The binder, a 64-residue minibinder, covered a surface of a Lachnospiraceae short chain dehydrogenase where helices flank nonpolar strand residues, with acidic side chains along one edge. All structures and binding effects described here were computed, and none is an experimental observation.

Target sequence: MLRKKICVVVGGAKGRGCSLVEEYAGRRYHIALMDNDKEHGKLLKDKVEKEYGSKMFFFHGDADSEEDLELFAGAVIGQYGKVDYLYYRTDIAGRAGEMENLLGNHLKNNGKAFI

Starting binder, the first parent sequence: FNEDDYNFEFKDIDKPGFKERLEKFVRDGLKAAPSMSPELLLRFKLKAMSLIYKAEKKGYKFNV

Predicted structure:
Amino acid sequence: MLRKKICVVVGGAKGRGCSLVEEYAGRRYHIALMDNDKEHGKLLKDKVEKEYGSKMFFFHGDADSEEDLELFAGAVIGQYGKVDYLYYRTDIAGRAGEMENLLGNHLKNNGKAFI
Amino acid sequence: FNEDDYNFEFKDIDKPGFKERLEKFVRDGLKAAPSMSPELLLRFKLKAMSLIYKAEKKGYKFNV
């Protein structure tokens, strides 16, 4: 329809993070992914762009590195200009229900973390 | 809001008072969020989420 929305995912390129990327790609979002698994990230980018027709920016970096997080943030904004959803470390189990916006869900119940 | 004003890094997680400083950083940042540039907002969210994640792994409990 109009301007496509942007979903950012940090970490968890395997498992649940991969599932989230494909879910949002299927909803026609453009994707930005940061992960330290270069091979999996490149394969997922190919899938997103070829099978779903969405754009994906893949940043090979370390989510435990403050410098890499800062570089990633600048690159995402340079590439897309905005972020609509942010998922951080989408690892499983007891953290799954808080992944869409961990910060917002952790701090407040009444708002979505749109950027 | 300027995240540099809180002057703490990932390595500060073991220092006394870290939980309280992180809680203040998050509260102040969320209050300022509507006025942040897109890049500052993303940097703030990523820093806050990564610090909370690391702190929870070490046993901290947050309700901020």

Round 1 tested F10W/M49D. Binder F10 lay against target D64, E66 and L69, and M49 against target L86, Y88 and L103. In the prediction, the pair seemed to hurt binding severely. No reliable complex emerged, plausibly because aspartate put a charge among nonpolar residues, although the larger tryptophan may have contributed.

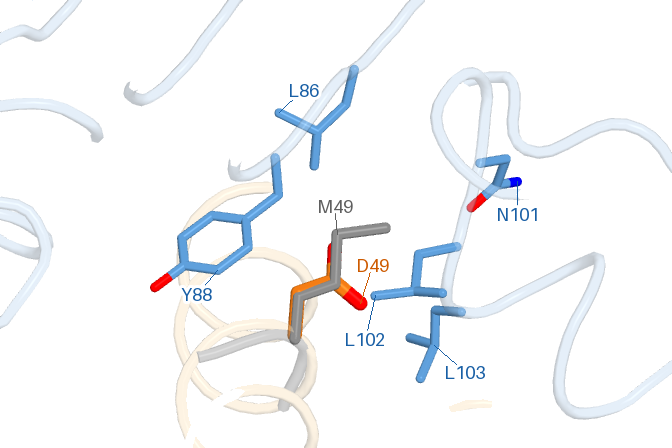
M49D overlaid on the parent pose near target L86, Y88 and L103, with the old side chain gray, the new one orange and target residues blue. In every panel, a dashed line is a polar contact in that particular model; the text goes by what most predictions agree on, which may be fewer bonds.

Round 2 tested L40E/L42A. Binder L40 had no stable contact, while L42 nestled among target A73, V76, I77, V83 and L86. The variant was predicted to bind far worse. It could not be placed with confidence; alanine probably left that hydrophobic pocket underfilled, though its effect was not isolated.

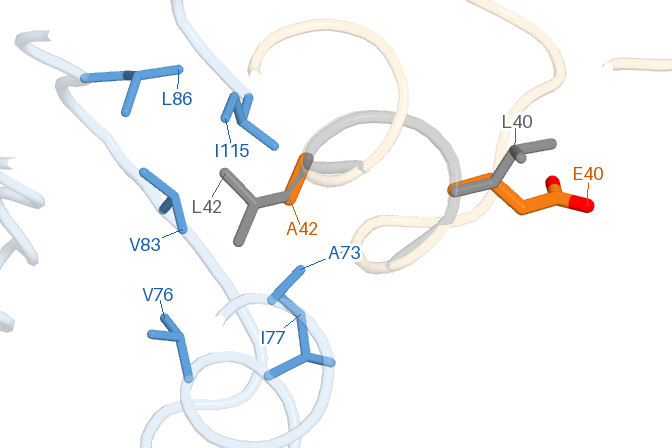
L40E/L42A overlaid on the parent pose near target A73, V76, I77 and L86.

Round 3 introduced S50N/E56R. Binder S50 sat against target Y88, and E56 grazed target R95. The computed call was that binding fell steeply. No dependable pose remained. Asparagine may have crowded Y88, or arginine may have repelled R95.

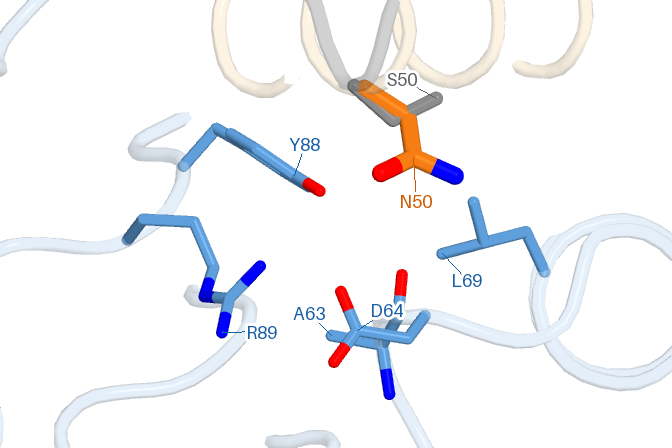
S50N overlaid on the parent pose near target L69 and Y88.

Round 4 examined E9G/E56Q, at binder glutamates that brushed target E66 and R95, respectively. This binder was expected to bind more avidly and became the parent sequence. The pose shifted, with G9 still grazing E66 and Q56 making no stable contact. Removing negative charge near the acidic edge may have helped.

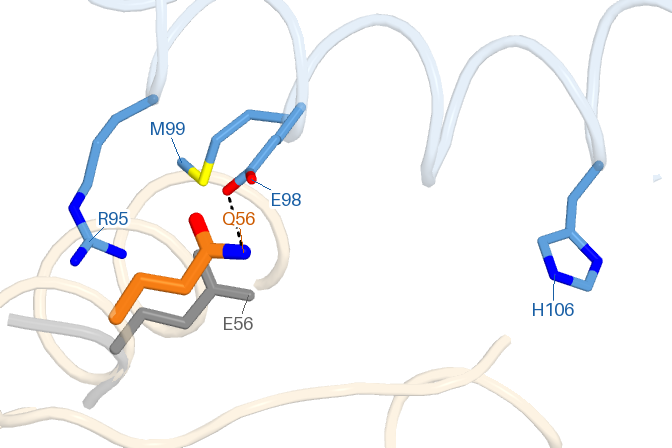
E56Q with target R95, E98 and M99.

Round 5 combined E3M/F8L/K45L/Q56E. Of these binder residues, only K45 had a steady partner, target L86. The mutant was classified as enhancing predicted affinity and became the parent sequence. In a shifted pose, L45 reached target L86, L103, L107 and F114, and binder L30 gained L103. M3, L8 and the restored E56 made only glancing contacts. Replacing a charge with leucine in a hydrophobic patch was the likeliest cause, though it was not tested alone.

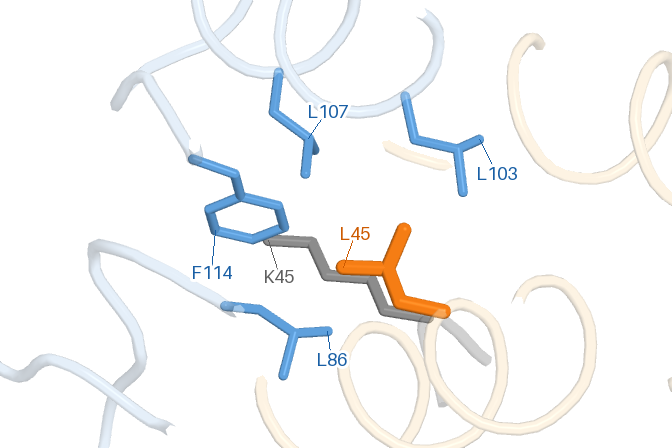
K45L with target L86, L103, L107 and F114.

Round 6 tested R43M/L45F/L46E/K54L. Binder R43 and K54 formed salt bridges with target E70 and D64, L45 occupied its hydrophobic patch, and L46 touched target L86. The set seemed to damage modelled binding badly. No credible pose was found, perhaps because both bridges were removed and a carboxylate faced L86.

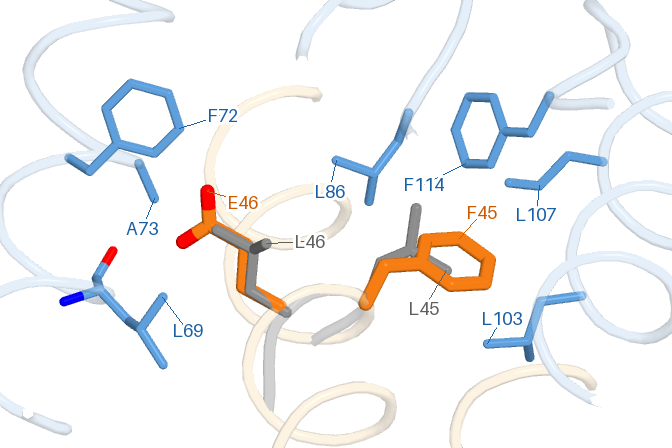
L45F/L46E overlaid on the parent pose near target L69, L86 and L103.

Round 7 introduced G9P/L41K/M49L/Y53K. Binder G9 grazed target E66, and L41 had no regular partner. M49 contacted target L86, Y88, E100 and L103, and Y53 met Y88, R89 and I92. The variant was predicted to bind worse. As the pose moved, L49 kept only Y88 and L103, K53 met only target T90, and binder L45 lost L103. Thinner packing around Y88 was a possible cause.

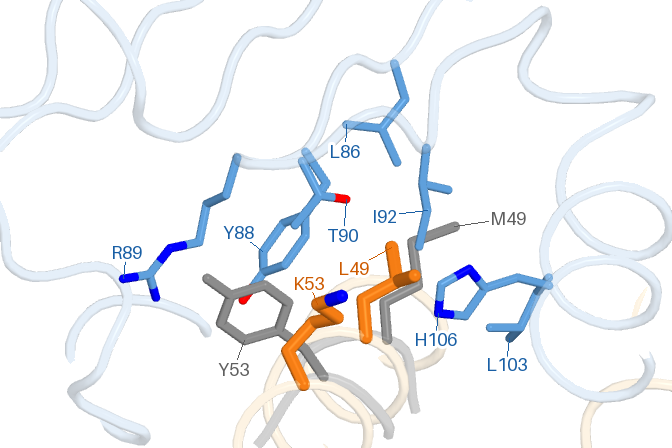
M49L/Y53K with target L86, Y88, T90 and L103.

Round 8 examined F10G/V26L. Binder F10 rested on target D64 and E66, with a backbone hydrogen bond to the latter, and V26 skimmed target L103. Computed binding went down. G10 made no lasting contact and the salt bridge from binder K54 gave way to a hydrogen bond, losses that L26 packing against target M99 apparently did not offset.

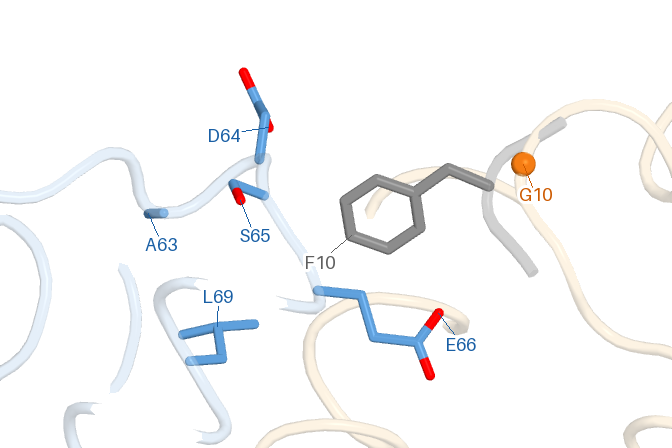
F10G with target D64, E66 and L69.

Round 9 combined R43Y/L45W/Y53W/K54H, replacing the binder's salt bridges to target E70 and D64, its leucine in the L103 patch and its tyrosine beside Y88. This binder was expected to bind less avidly than the parent sequence. In an altered pose, Y43 still touched E70 and H54 hydrogen-bonded to D64, but W45 lacked target F114 and W53 lacked I92. The new rings probably substituted poorly for charge pairing and close fit.

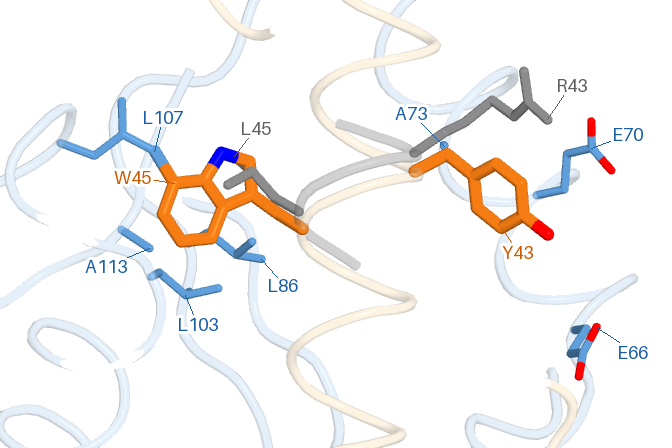
R43Y/L45W with target E70, L86, L103 and L107.

Round 10 tested L45I/Y53K. Binder L45 contacted target L86, L103, L107 and F114, and Y53 contacted Y88, R89 and I92. The prediction classed the mutant as strongly affinity-reducing. I45 retained only L86 and L107, and K53 only I92, suggesting that leucine's shape, tyrosine's ring or both mattered.

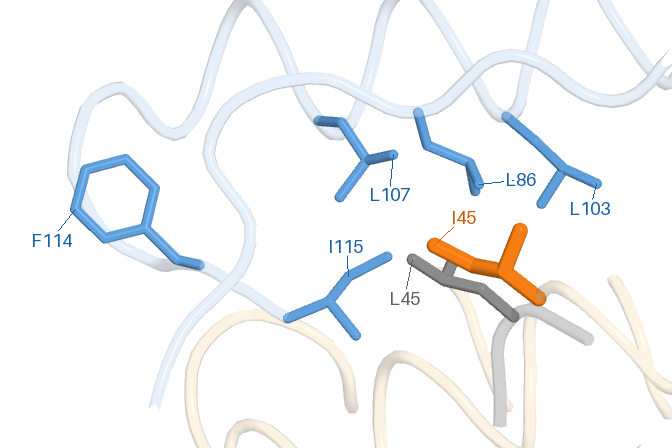
L45I with target L86, L103, L107 and F114.

Round 11 introduced P34K/E39S. Binder P34 had no stable contact, and E39 lay against target G74 and I77. The pair seemed neutral for predicted binding and was not kept. K34 stayed free and S39 held I77, so the G74 contact appeared dispensable.

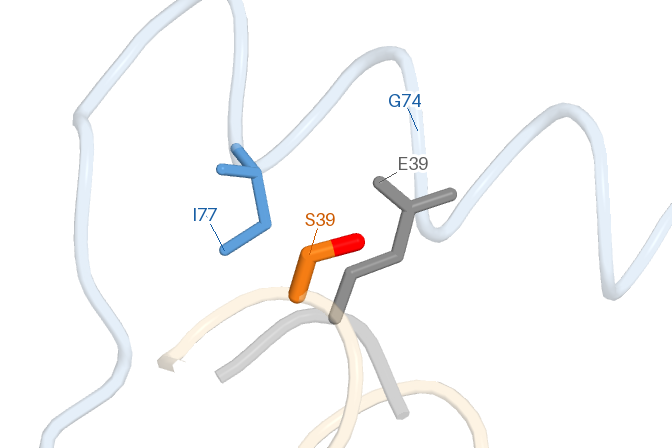
E39S with target G74 and I77.

Round 12 examined F10D/V26I/L42M/K47M. Binder F10 lay on target D64 and E66, L42 filled its pocket, and V26 and K47 brushed target L103 and E66, respectively. The variant was modelled as binding worse. D10 disengaged, perhaps repelled by the acidic edge. M42 gained target V8 but lost V76 and I77, and closer packing of M47 on E66 apparently did not compensate.

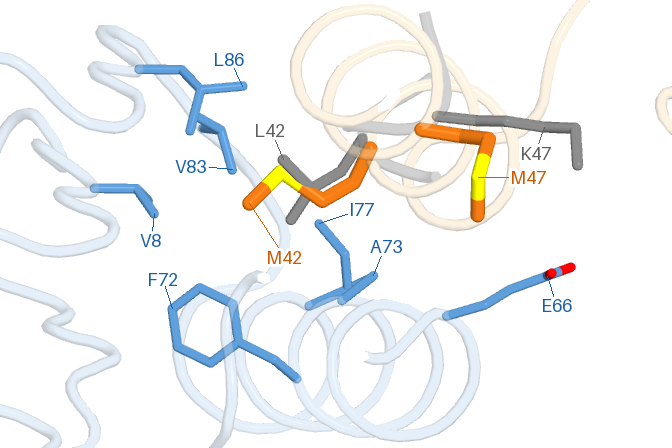
L42M/K47M with target V8, E66, A73 and I77.

Round 13 tested S50V/I52Y, at binder residues resting on target Y88 and M99, respectively. The call was a drop in predicted binding. Both contacts persisted and V50 added target L69, so the contacts did not explain the result.

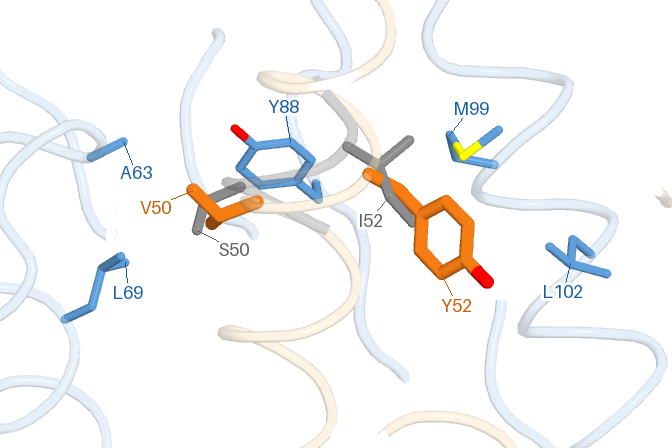
S50V/I52Y with target L69, Y88 and M99.

Round 14 introduced G9N/P34K. Binder G9 lightly touched target E66, and P34 lacked a partner. This binder was expected to bind less avidly than the parent sequence. K34 reached target N110, but binder F10 lost its backbone hydrogen bond to E66. Because P34K had been tolerated in round 11, a loop change caused by G9N was the likelier explanation.

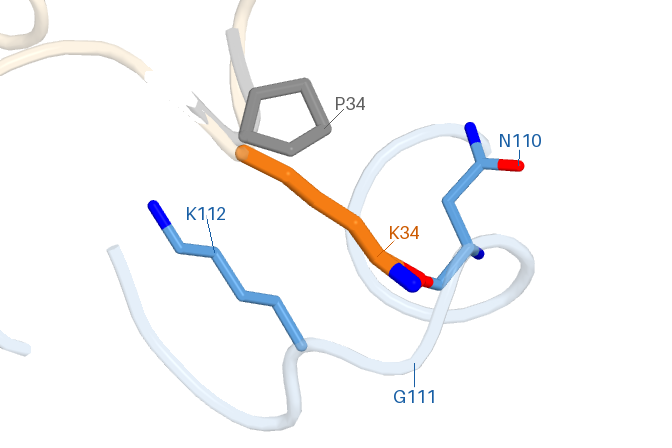
P34K with target N110, G111 and K112.

Round 15 examined E39W/L41Y. Binder E39 touched target G74 and I77, while L41 made no steady contact. The mutant was classified as neutral in predicted affinity and was not retained. W39 kept I77 and Y41 met target L107, a gain possibly cancelled by binder L45 losing target L103.

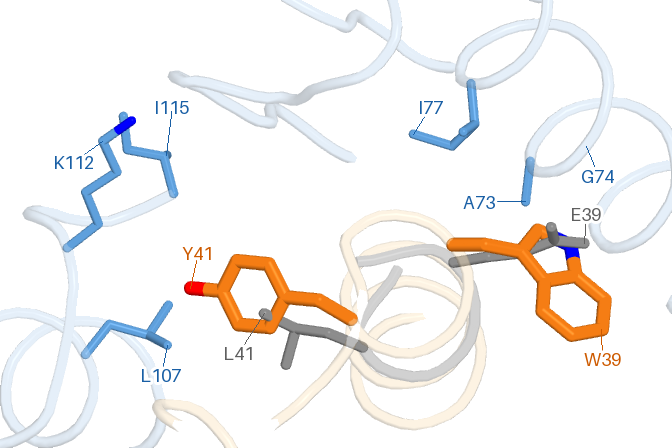
E39W/L41Y with target G74, I77 and L107.

Round 16 combined L42F/M49Y/E56Q/K57Y. Binder L42 occupied its pocket, M49 spanned target L86, Y88, E100 and L103, E56 grazed target R95 and A96, and K57 was unengaged. The set seemed to leave computed binding about level and was not adopted. F42 kept the pocket contacts and added target V8, while Y49 exchanged E100 for target I115. Both sites apparently accepted rings, although binder R43 lost its salt bridge.

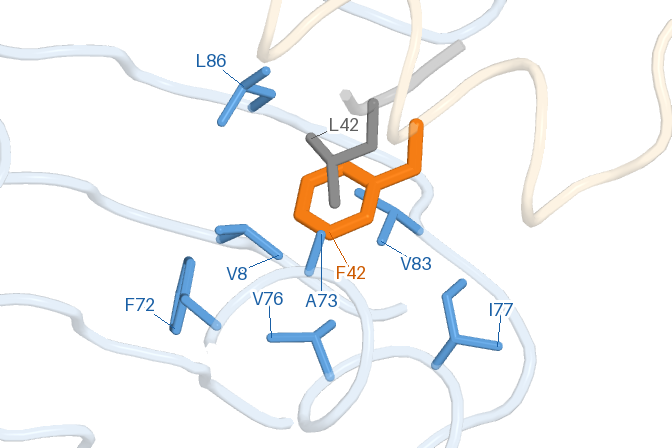
L42F with target V8, A73, V76, I77, V83 and L86.

Round 17 tested L40E/M49D/K54R/F62I. Binder M49 lay across target L86, Y88, E100 and L103, K54 paired with target D64, F62 skimmed target M99, and L40 was free. The variant was predicted to bind far worse. No trustworthy pose resulted. As in round 1, burying D49 was a likely cause, though L40E had also appeared in a much poorer variant.

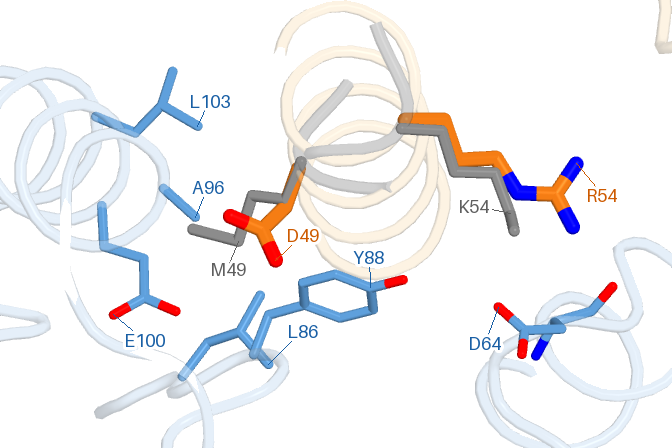
M49D/K54R overlaid on the parent pose near target D64, L86, Y88 and L103.

Round 18 introduced L30M/P34D. Binder L30 touched target L103 and H106, and P34 had no partner. Predicted binding was flat, and the parent sequence stayed. M30 contacted target H106 and L107, seemingly an even hydrophobic trade, while D34 only brushed L107.

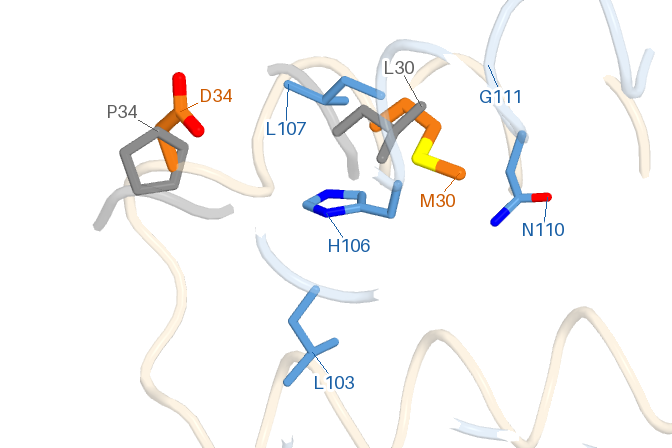
L30M/P34D with target L103, H106 and L107.

Round 19 examined L30R/L45F/L46R/E56R. Binder L30 and L45 shared target L103, L45 and L46 shared target L86, and E56 grazed target R95 and A96. This binder was expected to bind far less avidly than the parent sequence. Its placement was uncertain, probably because arginines at positions 30 and 46 faced nonpolar surface.

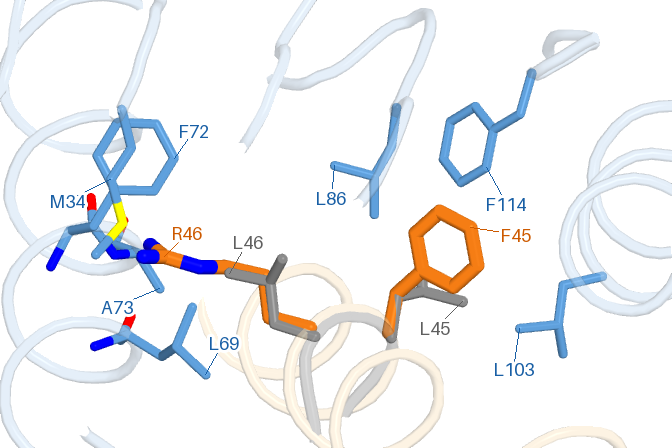
L45F/L46R overlaid on the parent pose near target L69, L86, L103 and F114.

The best design was that of round 5, which carried E3M/F8L/E9G/K45L relative to the start. It was predicted to bind far better than the starting binder, through a confidently modelled interface.

Final sequence: FNMDDYNLGFKDIDKPGFKERLEKFVRDGLKAAPSMSPELLLRFLLKAMSLIYKAEKKGYKFNV

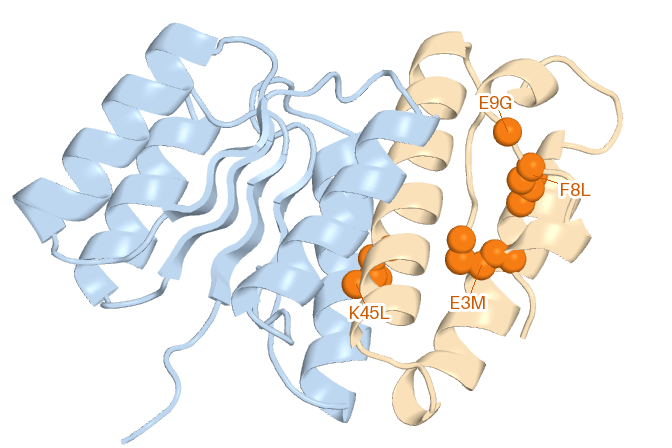
The final complex, with the target pale blue, the binder pale orange and side chains differing from the start as orange spheres.

Overall, the predictions favored a hydrophobic face on the binder's second helix: L42 in the pocket lined by target A73, V76, I77, V83 and L86; L45 against target L86, L103, L107 and F114; and L46 and M49 over target L86. Leucine fared best at position 45, whereas positions 42 and 49 tolerated aromatic rings together. Around this core, the favored binder kept a small S50 and an aromatic Y53 beside target Y88, and leucine or methionine at position 30. At the acidic edge, it paired basic R43 and K54 with target E70 and D64, and set F10, preceded by glycine, against D64 and E66. Binder positions 34 and 39 were permissive.

Since mutations always came in groups, these individual preferences remained inferences. The predictions disfavored variants that put charge at binder positions 30, 45, 46 or 49, truncated L42, enlarged S50, removed the ring of F10 or Y53, or gave up both salt bridges.